The starting design is a 121-residue nanobody modelled against EutL, a bacterial microcompartment shell protein from Clostridium perfringens. All structures and effects described here are computed, and none has been confirmed by experiment.

Target, the circularly permuted BMC domain of EutL: GFVSANEDDSICYYAQCVSRTGSYLSKTAGIREGEALAYLVAPPLEAMYALDAALKAADVEMCEFFAPPTETNFAGALLTGSQSACKAACDAFAEAVQSVASNPLGF

Starting nanobody: QVQLQESGGGLVQPGGSLRLSCAASGFTSSTLYESWVRQAPGEGREWVSSIRVSGGTTYYADSVKGRFTIARDNVKNTLYLLMDSLKSDDTAVYYCARLARTRRGRYRFYWGQGTQVTVSS

Here is the predicted structure of the unmutated complex.
């Protein structure tokens, strides 16, 4: 589920490593069933920073990019690679969101 | 080699208008998404607006909806932010950002240097 990155819960994110995708998620991402996926969501600013961190930290490819709809304040991506790469991408994403949330003036 | 350069900032009265530009050089044509982000004095950065290059879908923060327009000139490879009905709360450094492929084929976010907008009450 979504995780809070700050005390007042105003910044939440989702970073899930799906080690073996089923039929629905693999079709959505355009990958083969059973391949791994990093499913990443955060508010638009945090997502821009944290996706960049994830892409730098791990050998992953972008399957899909979600631009924010007007009524929700979230953006995100589906990234694919090995199971270990997807886990590293998720970890880097989460750390970057938390970093931005804890030091908004310094980034 | 790869560079984003903002321009068009300045001093303007409340109710005034400005057009910001973001010129891109050294990029391939593989740009997926472009954004404007701003940072007011003593505050964190705030997402303002984005455009998806394919299809041209636009997105706006509630704080600027109806007043700002994001647009792209594909020929000049230039992103614009048209700002109308400016308020003192719009005073900030405005940055452009771009999600684009590197020469090695991976996506990265690239950021510009910023342009100052000051709305004097």
């Amino acid at each position: 589920g979504f995780v809070s990155a700050n005390e007042d819960d105003s910044i939440c994110y989702y970073a899930q490593c799906v080690s073996r995708t089923g039929s629905y998620l693999s079709k959505t991402a355009g990958i083969r069933e059973g391949e791994a996926l990093a499913y990443l969501v955060a508010p638009p600013l945090e997502a821009m920073y944290a996706l960049d961190a994830a892409l730098k930290a791990a050998d992953v490819e972008m399957c899909e990019f979600f631009a924010p709809p007007t009524e929700t304040n979230f953006a995100g991506a589906l990234l694919t690679g090995s199971q270990s790469a997807c886990k590293a991408a998720c970890d880097a994403f989460a750390e970057a969101v938390q970093s931005v949330a804890s030091n908004p003036l310094g980034f | 080699q790869v560079q984003l350069q903002e321009s068009g900032g300045g001093l303007v009265q409340p109710g005034g208008s400005l057009r910001l530009s973001c010129a891109a050089s050294g990029f391939t044509s593989s740009t997926l998404y472009e954004s404007w982000v701003r940072q007011a004095p003593g505050e964190g950065r705030e997402w303002v607006s984005s455009i998806r290059v394919s299809g041209g879908t636009t997105y706006y923060a509630d704080s600027v909806k109806g007043r700002f327009t994001i647009a792209r000139d594909n020929v000049k490879n230039t992103l614009y932010l048209l700002m109308d009905s400016l308020k003192s709360d719009d005073t900030a450094v405005y940055y452009c950002a771009r999600l684009a492929r590197t020469r090695r084929g991976r996506y990265r976010f690239y950021w510009g240097q910023g342009t100052q907008v000051t709305v004097s009450s």

Numbering is sequential along each chain and follows no antibody scheme. The binder's framework residues Val37, Arg45, Trp47 and Trp111 cover a helical target patch formed by Pro44, Leu45, Met48 and Tyr49. CDR1 and CDR2 lie against target Phe65, Ala67 and Pro68, while CDR3 reaches target Asp52, Lys56, Asp59 and Met62. Each variant is compared with the parent sequence, meaning the best design so far.

Y33W+L99F leaves the predicted hold on the target about as it was. Binder Trp33 gives up target Ala67 but reaches Pro44, Met48 and Ala75, and binder Phe99 adds target Leu55. Losses elsewhere may offset this extra packing, including the backbone hydrogen bond from binder Phe109 to target Asp52. Neither mutation is kept.

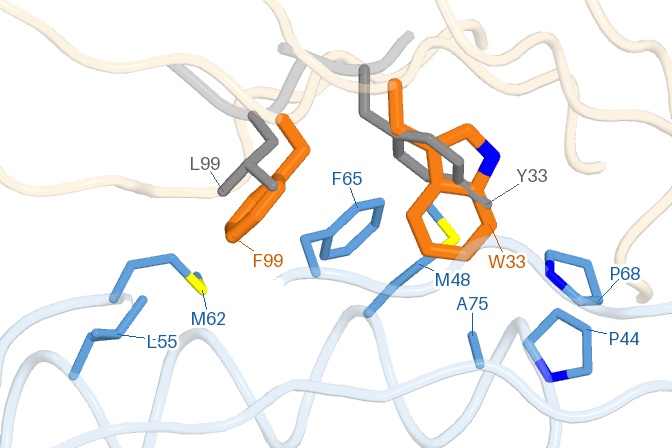
Y33W+L99F near target Met48, Leu55, Met62 and Phe65, with old side chains gray, new ones orange and target residues blue. Here and below, any dashes link polar atoms that lie close in one sampled model; only those that persist from model to model count as bonds in the text.

In the R106K+F109E variant, predicted recognition of the target is far poorer. In the parent, binder Arg106 forms a salt bridge with target Asp59, and binder Phe109 rests against target Met48, Asp52 and Phe65. The variant cannot be placed reliably. A carboxylate among nonpolar and acidic neighbours is a likelier cause than the conservative lysine.

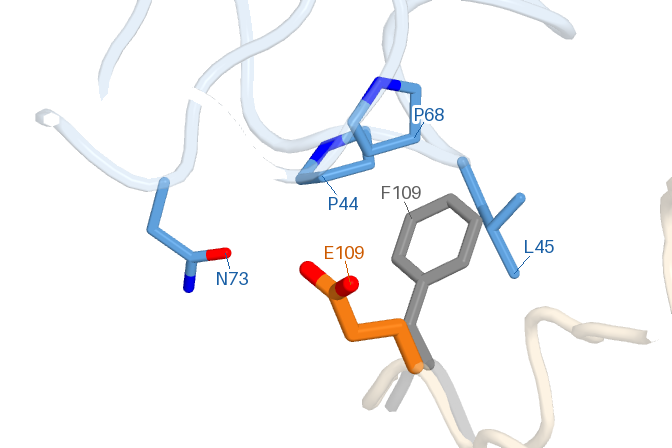
F109E with target Pro44, Leu45, Pro68 and Asn73, the old binder superimposed on the new pose.

With R52D, modelled binding stays about where it was. Binder Arg52 hydrogen-bonds to the backbone of target Phe65, whereas aspartate only grazes target Ala67. New contacts may compensate, among them a salt bridge from binder Arg106 to target Glu61. The parent sequence stands.

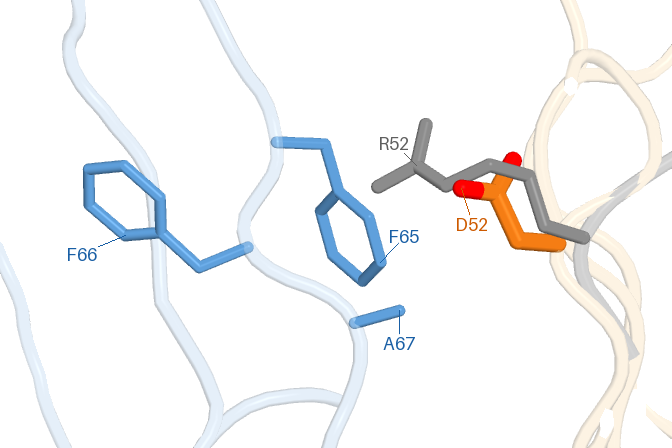
R52D beside target Phe65, Phe66 and Ala67.

Introducing L99W+Y107L greatly lowers predicted affinity. Binder Leu99 and Tyr107 both originally lean on target Met62, and the variant has no dependable pose. Tryptophan may be too bulky where phenylalanine was tolerated, or position 107 may need its ring.

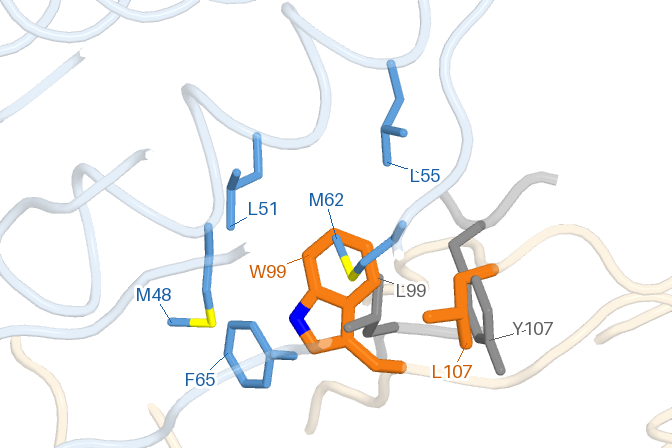
L99W+Y107L with target Met48, Leu51, Leu55, Met62 and Phe65.

For L99V+R108D, the predicted outcome is a large loss of affinity, again with uncertain placement. Valine shortens a side chain that reached target Met62 and Phe65. Aspartate replaces an arginine lying along target Lys56, reversing the charge near target Asp52. Either change could be responsible.

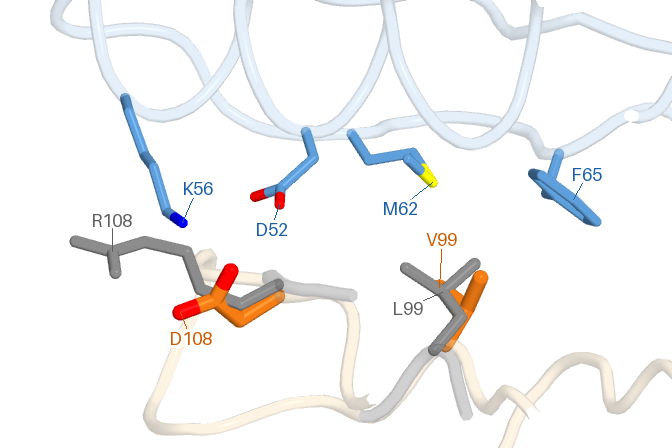
L99V+R108D with target Asp52, Lys56, Met62 and Phe65.

R108W+F109N leaves the computed hold much looser, with no trustworthy pose to inspect. Asparagine probably cannot replace the ring that covered target Met48 and Phe65, although changing the arginine beside target Lys56 may also contribute.

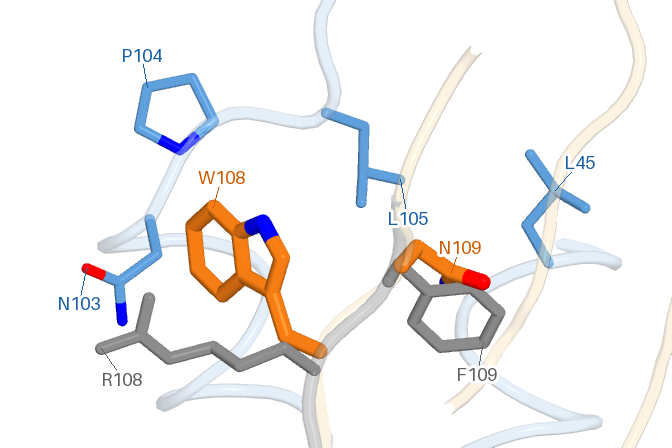
R108W+F109N with target Leu45, Asn103, Pro104 and Leu105, the old binder overlaid on the new pose.

In the variant carrying R108W alone, predicted recognition is poorer. Tryptophan still meets target Lys56, but neighbouring binder Phe109 loses its backbone hydrogen bond to target Asp52 and its contact with target Phe65. Arg108 may therefore help to seat Phe109. The milder loss also suggests that F109N added damage in the preceding pair.

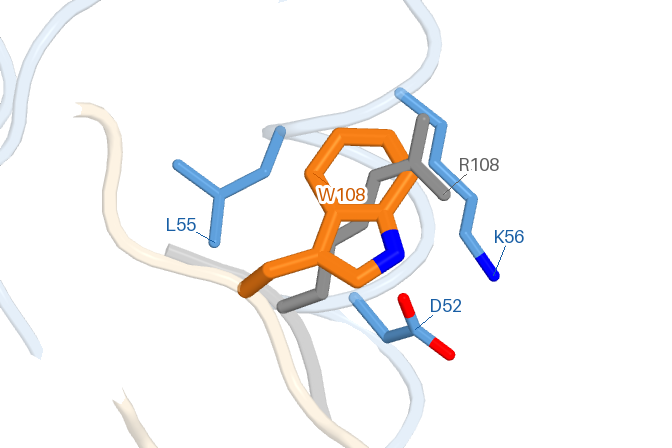
R108W beside target Asp52, Leu55 and Lys56.

When it comes to R52D+R106K, modelled binding is about the same, and the parent is retained. The aspartate again only brushes target Ala67. Binder Lys106 preserves the salt bridge to target Asp59, adds one to Glu61 and hydrogen-bonds to the Val60 backbone. Either positive residue seems to suit this acidic edge, pointing to F109E as the main problem in R106K+F109E.

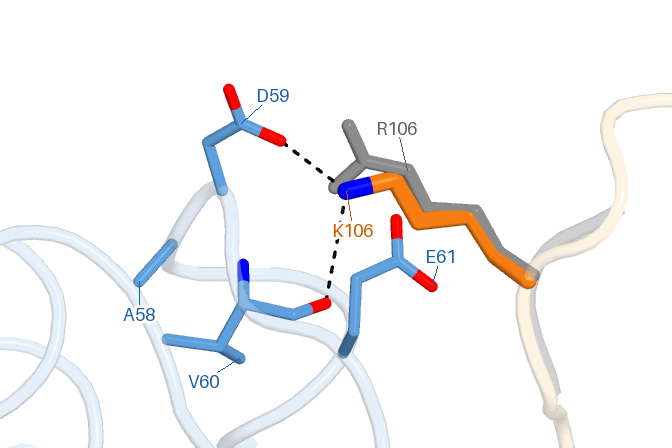
R106K beside target Ala58, Asp59, Val60 and Glu61.

Introducing L32M+R108D sharply lowers expected affinity. Binder Met32 contacts target Phe65 as leucine did, but binder Asp108 leaves target Lys56 and scarcely reaches Leu55. Binder Arg52 also loses its hydrogen bond. Both variants containing R108D fare badly, consistent with repulsion from target Asp52, though neither isolates the mutation.

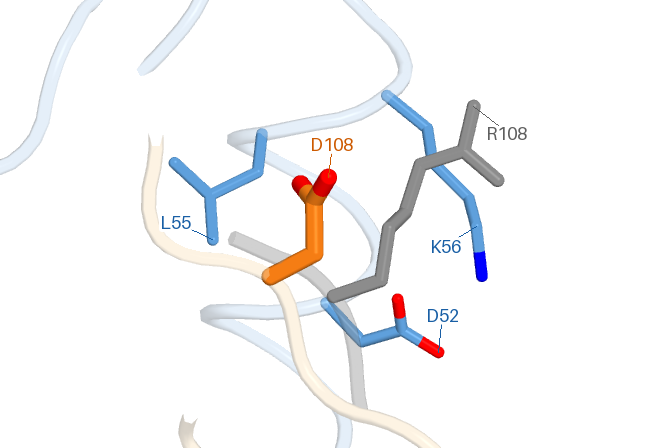
R108D beside target Asp52, Leu55 and Lys56.

For L32S+Y107W, the prediction is essentially no change in affinity, and the pair is not kept. Binder Ser32 gives up leucine's contact with target Phe65, while binder Trp107 sits on target Met62 as tyrosine did. New framework hydrogen bonds to the backbone of target Pro104 and Leu105 may help balance the loss.

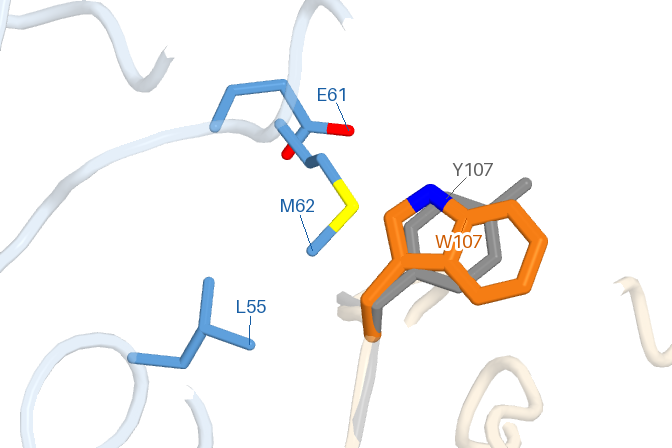
Y107W beside target Leu55, Glu61 and Met62.

R52D+Y107W leaves the predicted hold much as it was. Binder Trp107 touches target Leu55 as well as Met62, but binder Asp52 makes no lasting contact, and binder Phe109 slips off target Phe65. Gains and losses appear to cancel, and the parent is unchanged.

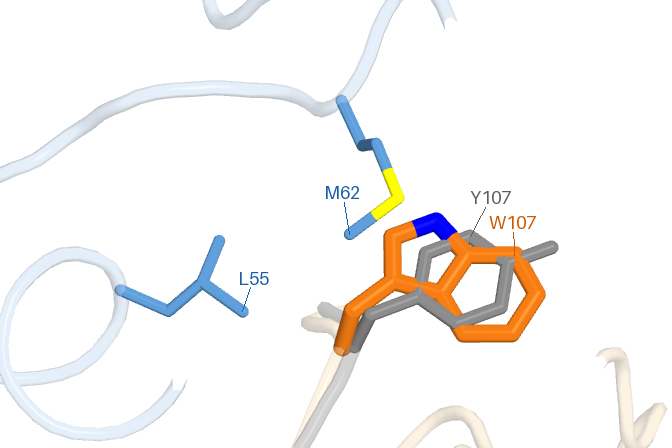
Y107W with target Leu55 and Met62.

In the variant with Y107W alone, predicted recognition is slightly better. Both old and new rings lie against target Met62, so no new partner explains the gain. The broader indole may simply cover the methionine more fully. Y107W enters the parent sequence.

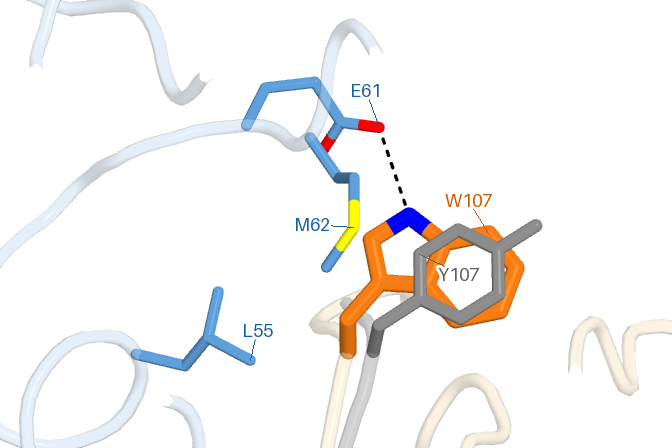
Y107W near target Leu55, Glu61 and Met62.

With R52D+S54R added to this parent, modelled binding gets slightly better. Binder position 52 trades its hydrogen bond for a glancing touch on target Ala67, and neither serine nor arginine at binder position 54 steadily engages the target. The contacts do not account for the improvement. Both mutations are carried forward.

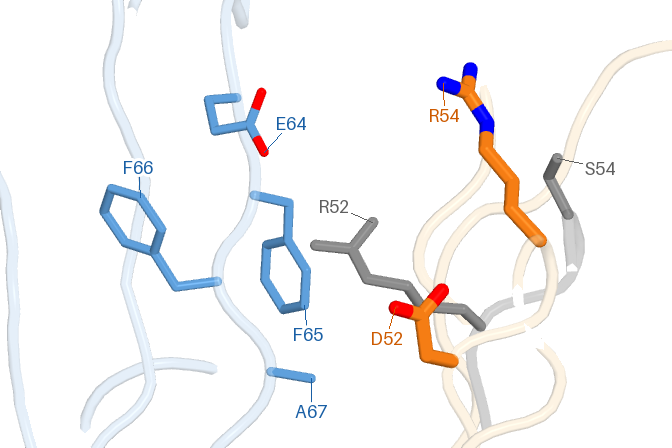
R52D+S54R near target Glu64, Phe65, Phe66 and Ala67.

Introducing G55D+T57G raises predicted affinity, and both are kept. Neither position has a stable target contact before or after, but their neighbours engage. Binder Arg54 now forms a salt bridge with target Glu64 and a hydrogen bond to the target Phe65 backbone, while binder Asp52 settles against target Ala67. Moving a flexible glycine within CDR2 plausibly reshapes the loop, though neither mutation can be credited alone.

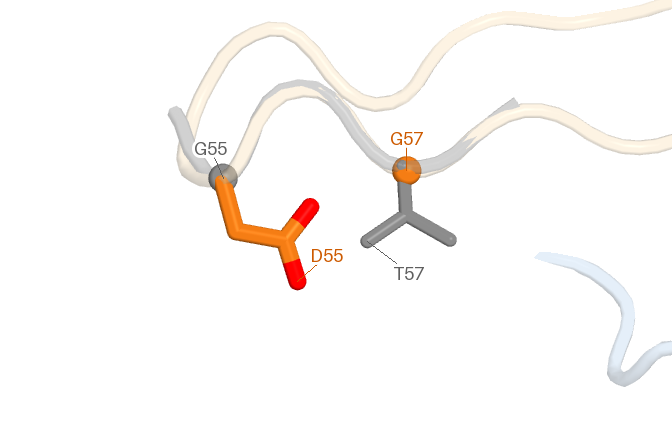
G55D+T57G in the binder, with no target residue near enough to draw.

The best design overall is R52D+S54R+G55D+T57G+Y107W. It has a confidently modelled interface and is predicted to bind far better than the starting nanobody.

Final sequence: QVQLQESGGGLVQPGGSLRLSCAASGFTSSTLYESWVRQAPGEGREWVSSIDVRDGGTYYADSVKGRFTIARDNVKNTLYLLMDSLKSDDTAVYYCARLARTRRGRWRFYWGQGTQVTVSS

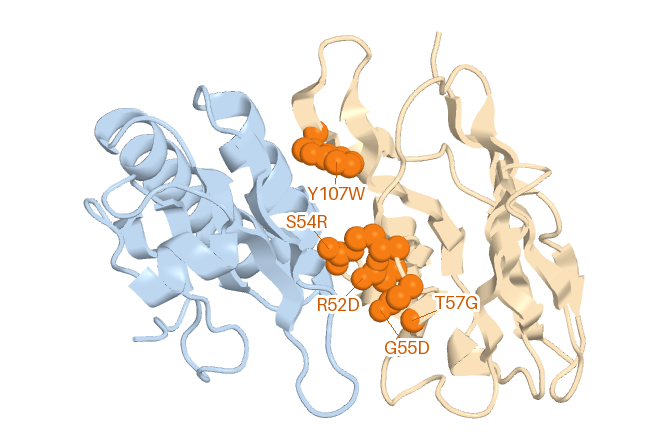
The whole final complex, with the target pale blue, the binder pale orange and side chains that differ from the start as orange spheres.

The predictions favor a binder that covers the target's nonpolar surface at Leu45, Met48, Met62, Phe65 and Pro68. Binder Val37, Arg45, Trp47, Tyr59 and Trp111 supply much of that cover, although they were never varied. The better designs have aromatic rings at binder positions 33, 107 and 109, with tryptophan slightly preferred at 107, and leucine or phenylalanine appears acceptable at 99. Around this core, the predictions favor arginine at 108 and a CDR2 that presents Arg54 to target Glu64, and they accept arginine or lysine at 106 beside target Asp59. They argue against tryptophan at binder position 108 and, on the evidence of paired mutations only, against aspartate at 108, glutamate or asparagine at 109, and L99W+Y107L.